# Shaping an antibody interface against a Nocardioides carbonic anhydrase

The starting design is an antibody Fv that sits across a mostly helical patch of a carbonic anhydrase from Nocardioides. All structures and outcomes here come from computation, and none has been measured in an experiment.

Target: MTGPTFGAALTCIDGRITGLVVEHLRTTWGVDHVDVVTTPGPETSSGLAAPHLWEALQVSVERHGTHDVAVVGHTDCAANPAADDDRRSQIRDAVAVARTRLPGTTVTGWLAHTHEQRLEEVA

Starting design: VH: QVKLVQSGAEVKKPGASVKVSCKASGYTITKYVVAWVRQAPGQGLEWIGEIVPRLGKPNYAQKFQGRATMTADTSTSTVYMELSSLRSEDTAVYYCARFDSLKNYMDVWGQGTTVTVSS VL: DIQMTQSPSSLSASVGDRVTITCQASQDILLELNWYQQKPGKAPKLLIYYASTLQSGVPSRFSGSGSGTDYTFTISSLQPEDIATYYCQQVFGYPFTFGGGTKVEIK

Predicted starting complex, target first:
């Protein structure tokens, strides 16, 4: 493996968390860069149904050699007004879906605490 | 045009191994997953596992972990499934199938390979 | 493993009848469910994916519906060529388990 290393995140469009998510995951995985794919409320059924998200993530896997992928929901999400425990459950389900859509990768799930500015690993 | 062609029928004794081949044509095998499914006589379908040919990386159902070995030769567009320590219960038709991870389905199936395990 | 309970195991119906087959998953599978048709001596053929999306070239008399744990496959007007065994398969999580199958016959 030559050149820079990459991971990928499927995360909300909410700019309050994007920088936090990228820096946390880059450090956690020890990679040079994190590819970012966004949709409002990626842990929801409608977020998961968008085929263009999976195409973009598969490009990251194929072209950048991405091995680690994260699905990231967040508190205080306009696109997902669920209670936080329901959010955690949705993230676990979204990780299960992502594992089958991105075979051969390691997929983890995270809840970003928007106001506390920290990530909690959920799956 | 998209096609999976499997190796021929096998008759084996208990304790032996069998290796079934599955040759792809009409598509780029590194863009898809190959799954293996078996069907014992008069029974339903059972998922054995899959391999990501681009990575040479298999994923097995727990029941087959330790007995199944899946490999890919991308230069010949061929995948293989080897099942060791055969028992009479392994008598089945073994299918390979293309799994499309964008759509999450198995859309192209091989013709099947009958494996008979008898003493 | 996610258990798929398919009902009935067999049925007989007349040409033109509406046929309904059900699958129940042991947990929510978020519409990640496919339906296959298998004729004797042949490999399975994909009919429906993502619970309700018809595969290209599949006749419109076949349909799928459901959500959560409960899914239904319907043939609106049974034809002689529909004699087969039908299987559901969840693709939500590994291993990708199948239902036990439903053998459909013409009386």
């Amino acid at each position: 493996m030559t050149g820079p290393t990459f991971g990928a995140a499927l995360t909300c469009i909410d700019g309050r968390i994007t920088g936090l998510v990228v820096e946390h995951l880059r450090t956690t995985w020890g990679v040079d860069h994190v590819d970012v794919v966004t949709t409002p409320g990626p842990e929801t059924s409608s977020g998961l149904a968008a085929p263009h998200l999976w195409e973009a993530l598969q490009v990251s896997v194929e072209r950048h050699g991405t091995h680690d992928v994260a699905v990231v929901g967040h508190t205080d999400c306009a696109a997902n007004p669920a209670a936080d425990d329901d959010r955690r459950s949705q993230i676990r389900d979204a990780v299960a879906v992502a594992r089958t859509r991105l075979p051969g990768t390691t997929v983890t799930g995270w809840l970003a605490h928007t106001h506390e500015q920290r990530l909690e690993e959920v799956a | 045009q998209v096609k999976l062609v499997q190796s021929g029928a096998e008759v084996k004794k208990p304790g032996a191994s069998v290796k079934v081949s599955c040759k792809a044509s009409g598509y780029t095998i590194t863009k898809y997953v190959v799954a293996w499914v078996r069907q014992a006589p008069g029974q339903g379908l059972e998922w054995i596992g899959e391999i990501v040919p681009r990575l040479g990386k298999p994923n097995y159902a727990q029941k087959f972990q330790g007995r199944a070995t899946m490999t890919a030769d991308t230069s010949t567009s061929t995948v293989y499934m080897e099942l060791s320590s055969l028992r009479s219960e392994d008598t089945a038709v073994y299918y390979c199938a293309r799994f499309d991870s964008l759509k999450n389905y198995m859309d192209v199936w091989g013709q099947g390979t009958t494996v008979t395990v008898s003493s | 493993d996610i258990q798929m309970t398919q009902s009935p195991s067999s049925l007989s119906a007349s040409v033109g009848d509406r046929v309904t087959i059900t699958c129940q998953a042991s947990q929510d599978i978020l519409l990640e469910l496919n339906w296959y048709q298998q004729k004797p001596g042949k490999a399975p053929k994909l009919l429906i994916y993502y619970a309700s999306t018809l595969q290209s070239g599949v006749p419109s008399r076949f349909s799928g519906s459901g959500s959560g744990t409960d899914y239904t496959f319907t043939i609106s007007s049974l034809q002689p060529e529909d004699i087969a065994t039908y299987y559901c398969q969840q693709v939500f999580g590994y291993p990708f388990t199948f239902g036990g199958g439903t053998k459909v016959e013409i009386k």

Numbering is sequential along each chain. Binder residues are labelled heavy or light, and unlabelled residues belong to the target.

CDR-H3 occupies the middle of the site, where heavy S101, heavy L102 and heavy N104 meet W54, E55, Q58, T100, R101 and P103. CDR-H2 covers the target loop at P103 and G104, while CDR-L3 lays aromatic rings along the helix from D93 to T100. Salt bridges join heavy K31 to E62 and light E32 to R101. Each mutant is built on, and compared with, the best design so far, called the reference.

## 1. Heavy F99W/L102G

In CDR-H3, heavy F99 grazes T100, while heavy L102 rests against W54, E55 and Q58 and hydrogen-bonds through its backbone to R101. Predicted binding is much weaker.

Heavy W99 still only brushes T100. Heavy G102 keeps the backbone bond but loses the packing, and light E32 gains contact with V97. Uncovering the W54 patch is a plausible cost, although the tryptophan may contribute.

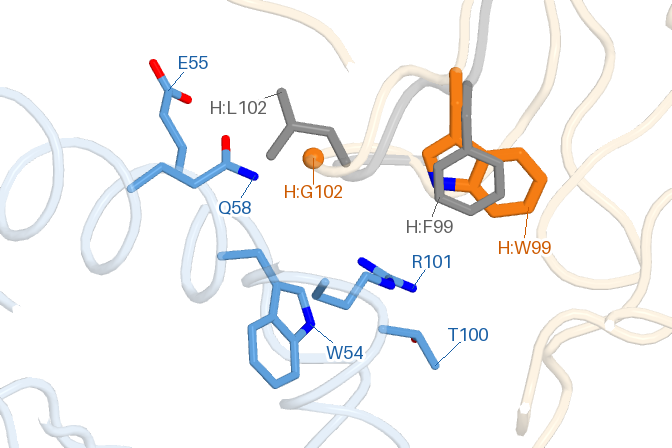
Heavy F99W/L102G near W54, E55, Q58, T100 and R101, with old side chains gray, new ones orange and target residues blue. Only one of the repeated predictions is pictured each time, with dashes for its possible hydrogen bonds; the discussion ignores those that don't recur across predictions.

## 2. Light F96P

Light F96, in CDR-L3, lies against T100. With proline there, the mutant ranks far lower. No reliable bound structure emerges, but proline removes an aromatic surface and restricts the backbone, and either could matter.

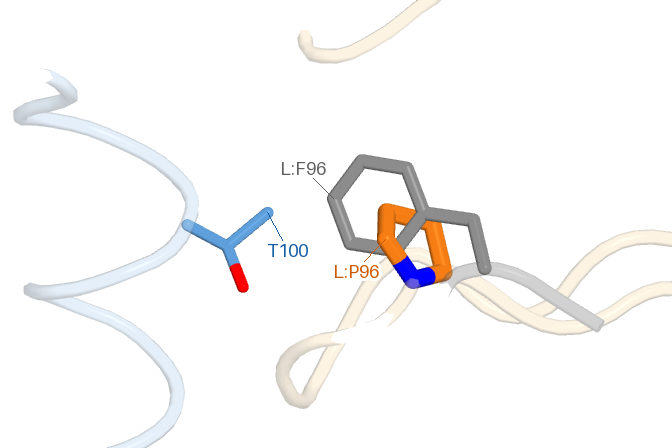
Light F96P beside T100.

## 3. Heavy L102V

This change shortens the leucine that covers W54, E55 and Q58. Computed binding is essentially unchanged, and the reference keeps leucine.

Valine preserves that packing and the backbone bond to R101, so a smaller hydrophobic side chain seems sufficient. Elsewhere, light E32 gains contact with V97, heavy V33 leaves P103, and hydrogen bonds to Q58 and T100 disappear, with little net effect.

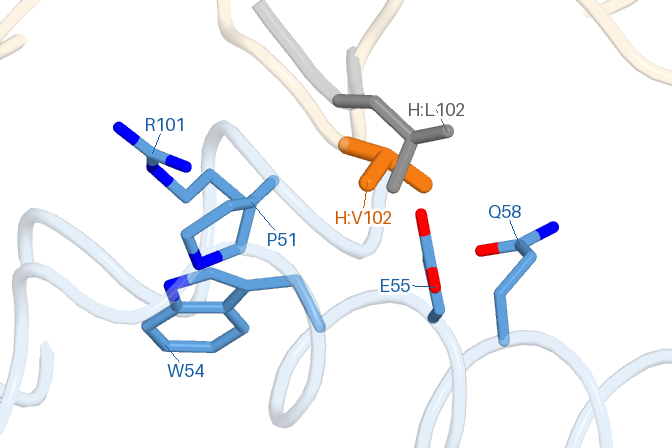
Heavy L102V among W54, E55, Q58 and R101.

## 4. Heavy S101L/L102T

Heavy S101 hydrogen-bonds to Q58 and the R101 backbone and sits against R101 and P103, while heavy L102 covers the W54 patch. The mutant is predicted to bind far more weakly.

Its placement is uncertain. A nonpolar group replaces a hydrogen-bonding one and a hydroxyl enters a packing position, so either change could be a mismatch.

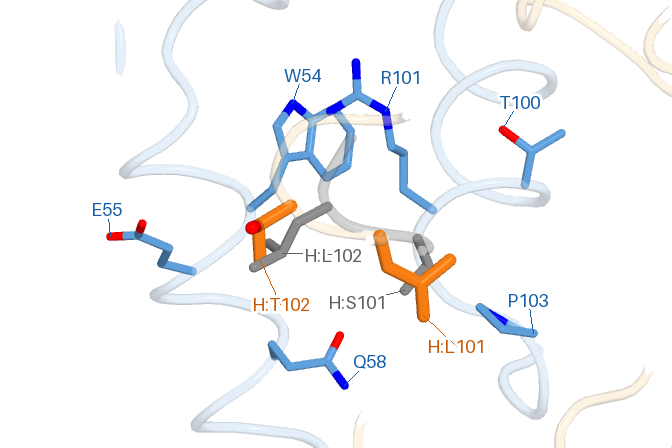
Heavy S101L/L102T with W54, Q58, R101 and P103.

## 5. Light L30M/F96Y

Light L30, in CDR-L1, contacts D93, and light F96 contacts T100. Computed binding goes down sharply, leaving no dependable pose. The tyrosine hydroxyl may be hard to accommodate, but its effect cannot be separated from the methionine's.

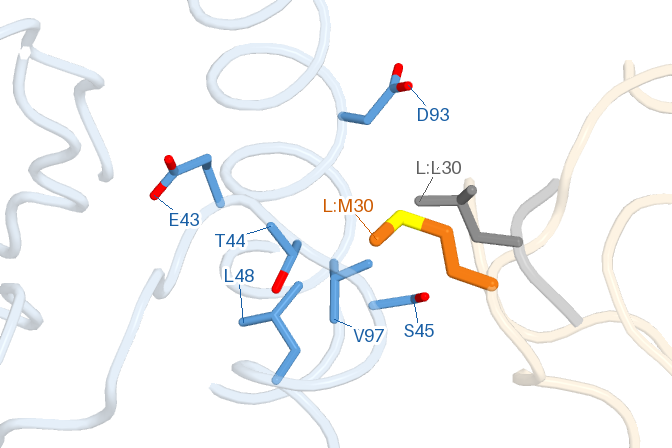
Light L30M near S45, L48, D93 and V97.

## 6. Heavy R54N/light L30R

Heavy R54, in CDR-H2, just reaches V61, while light L30 leans on D93. This pair ranks far below the reference.

An arginine near an aspartate might suggest a salt bridge, but there is no trustworthy structure to show one or to reveal which change causes the loss.

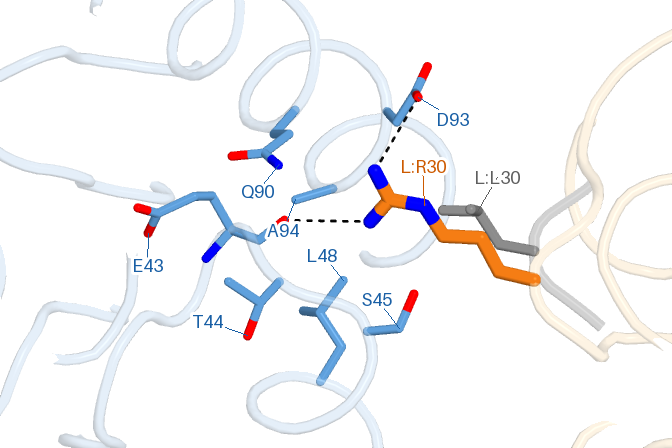
Light L30R near E43, L48, Q90 and D93.

## 7. Heavy V33I

Heavy V33, in CDR-H1, sits against P103, and isoleucine adds a single carbon. Predicted binding is much weaker. The complex cannot be modelled with confidence, so crowding beside the proline is only a possible explanation.

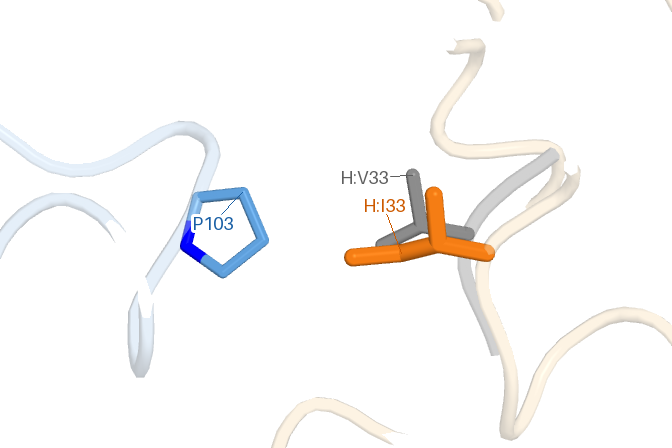
Heavy V33I beside P103.

## 8. Light Y50A

Light Y50, in CDR-L2, makes glancing contact with A49 and R101. The alanine mutant ranks lower. It has no persistent target contact at this position, suggesting that the ring supplies useful peripheral packing or supports neighbouring loops.

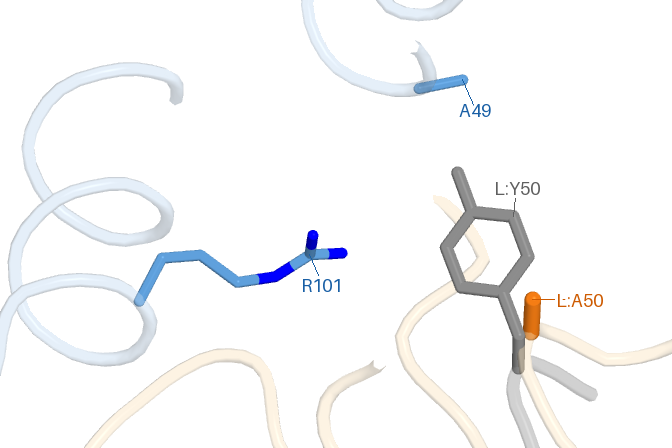
Light Y50A with A49 and R101.

## 9. Heavy S101N/M106F

Heavy S101 bonds to Q58 and the R101 backbone, whereas heavy M106, also in CDR-H3, has no lasting target contact. Computed binding goes up, and both changes enter the reference.

Heavy N101 keeps the serine's hydrogen bonds and its packing against R101 and P103. Heavy F106 remains off the target. The amide may offer better bonding geometry, or the ring may steady the loop, but the contacts do not settle which.

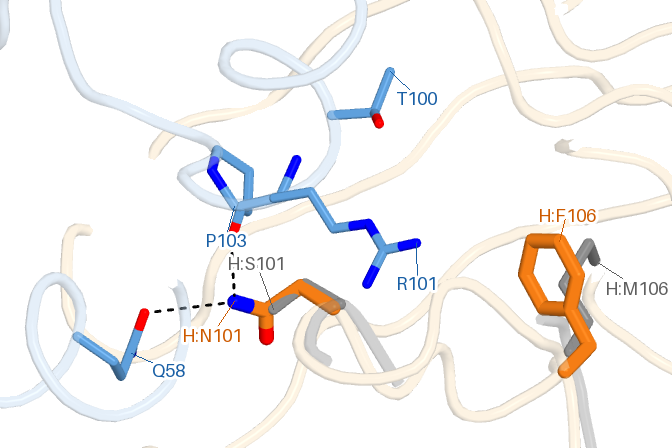
Heavy S101N/M106F with Q58, T100, R101 and P103.

## 10. Heavy F99R

The ring of heavy F99 only skims T100. With arginine in its place, the mutant is predicted to bind more tightly and becomes the reference.

Heavy R99 hydrogen-bonds to the T100 backbone. The likely advantage is that its long side chain brings a donor to a carbonyl oxygen, which phenylalanine cannot do.

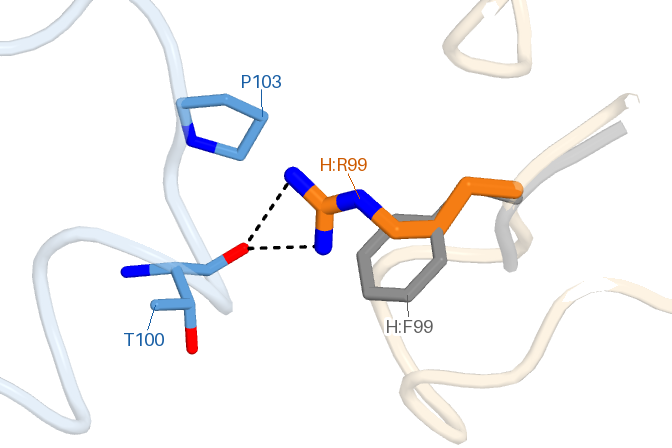
Heavy F99R near T100 and P103.

## 11. Heavy R99V

Valine replaces the arginine that bonds to the T100 backbone. Computed binding goes down steeply.

Heavy V99 makes no stable target contact. Heavy N101 loses its bond to Q58, and both it and heavy N104 stop packing against R101, though the latter gains packing on T100. Beyond the lost arginine bond, a short side chain here appears to unsettle CDR-H3.

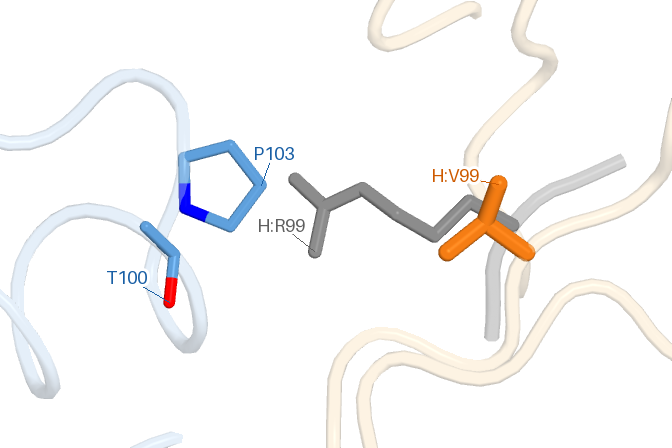
Heavy R99V near T100 and P103.

## 12. Heavy N101L

Heavy N101 bonds to Q58 and the R101 backbone while touching R101 and P103. Predicted binding is weaker with leucine.

Heavy L101 still meets P103 and bonds to R101 through its own backbone, but its side chain cannot hydrogen-bond. Heavy L102 loses its Q58 packing and R101 bond, and heavy K57 its G104 packing. This position seems to favor a polar group.

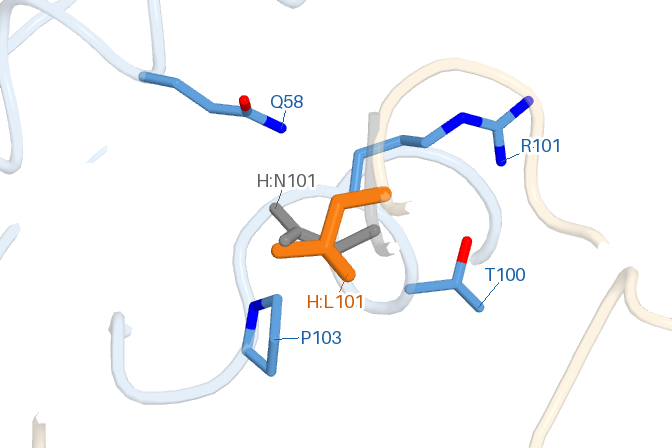
Heavy N101L among Q58, T100, R101 and P103.

## 13. Heavy V33Y

In the current reference, heavy V33 makes only faint contact with P103. Tyrosine ranks far lower.

It packs against P103 and bonds to its backbone, and the light chain gains contacts with D93 and A49. However, heavy V52 loses P103 and heavy K57 loses G104. The ring probably displaces CDR-H2, consistent with the limited room suggested by isoleucine. New contacts can cost more than they add.

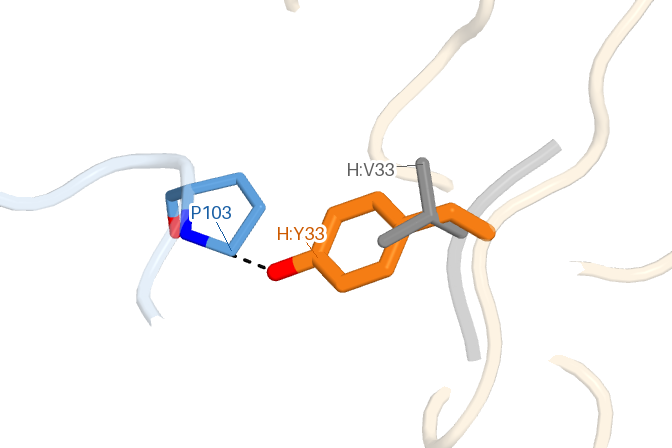
Heavy V33Y beside P103.

## 14. Heavy K103H

Heavy K103, in CDR-H3, scarcely reaches R101. The mutant is predicted to bind much more weakly.

Histidine holds no steady target contact. The salt bridge from heavy K31 to E62 disappears, as does packing by heavy L102 on Q58 and heavy N104 on R101. The lysine may therefore act indirectly, by helping position the loops.

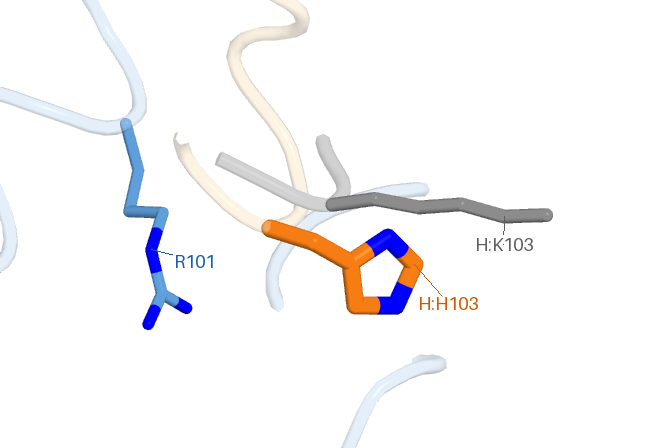
Heavy K103H beside R101.

## 15. Heavy V52W/N101Q

Heavy V52, in CDR-H2, rests on P103, and heavy N101 bonds to Q58 and the R101 backbone. Computed binding goes down.

Tryptophan spreads across Q58, V61 and P103, and heavy L55 gains V61. Glutamine keeps the asparagine's packing but loses its hydrogen bonds. Bonds from heavy K57 to G104 and heavy L102 to R101 also vanish. Extra packing apparently fails to repay these losses, though neither change is tested alone.

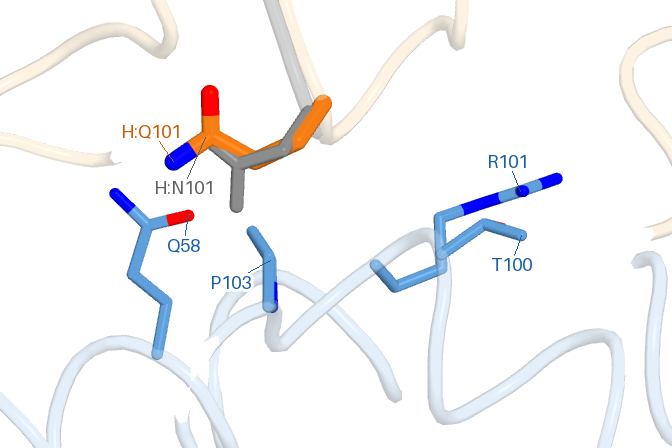
Heavy N101Q with Q58, T100, R101 and P103.

## 16. Light F92W

Light F92, in CDR-L3, lies along D93, A96 and V97. With tryptophan, predicted binding is weaker. The larger ring touches the same residues, so the contacts leave the loss unexplained.

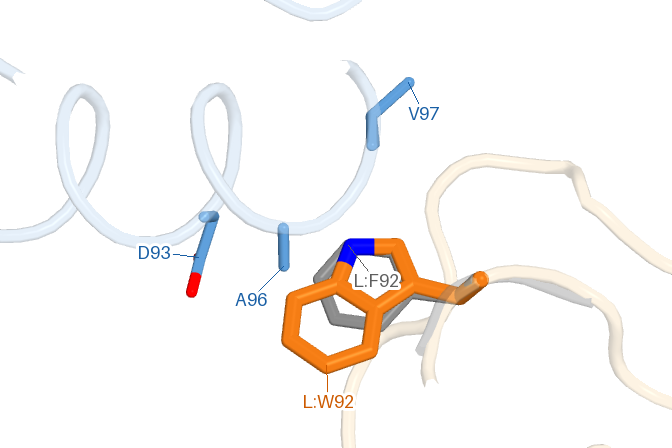
Light F92W against D93, A96 and V97.

## The resulting design and what the target wants

The best design carries heavy F99R/S101N/M106F and ranks far higher than the start, with a confidently predicted interface.

Final design: VH: QVKLVQSGAEVKKPGASVKVSCKASGYTITKYVVAWVRQAPGQGLEWIGEIVPRLGKPNYAQKFQGRATMTADTSTSTVYMELSSLRSEDTAVYYCARRDNLKNYFDVWGQGTTVTVSS VL: DIQMTQSPSSLSASVGDRVTITCQASQDILLELNWYQQKPGKAPKLLIYYASTLQSGVPSRFSGSGSGTDYTFTISSLQPEDIATYYCQQVFGYPFTFGGGTKVEIK

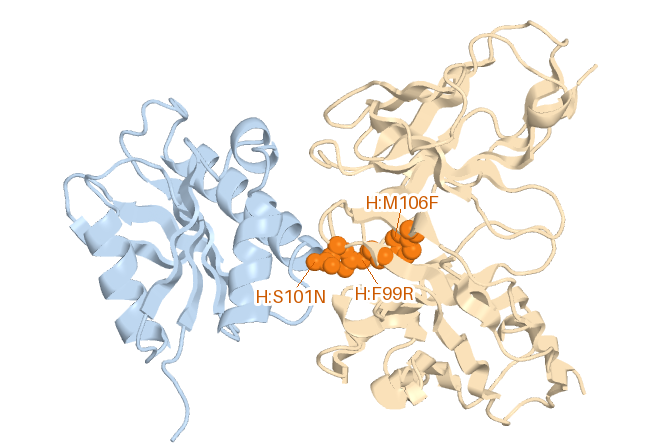
The whole final complex, with the target pale blue, the binder pale orange and the side chains of heavy F99R/S101N/M106F as orange spheres.

The predictions favor hydrogen bonds to the target backbone at T100, R101 and G104, supplied by heavy R99, heavy N101 and heavy K57. Heavy position 99 suits a long donor, and heavy 101 a compact polar side chain, although asparagine's gain is seen only together with heavy F106. At heavy 102, either leucine or valine covers the W54 patch.

Around this centre, the favored design keeps valines at heavy 33 and 52 near P103, phenylalanines at light 92 and 96 along the helix, and the salt bridges to E62 and R101, whose binder partners are never varied. Heavy K103 and light Y50 are worth retaining despite their marginal contacts. The predictions disfavor extra bulk at heavy 33 or light 92, nonpolar replacements at heavy 99 or 101, proline at light 96, and packing gained at the expense of the hydrogen bonds to the target backbone.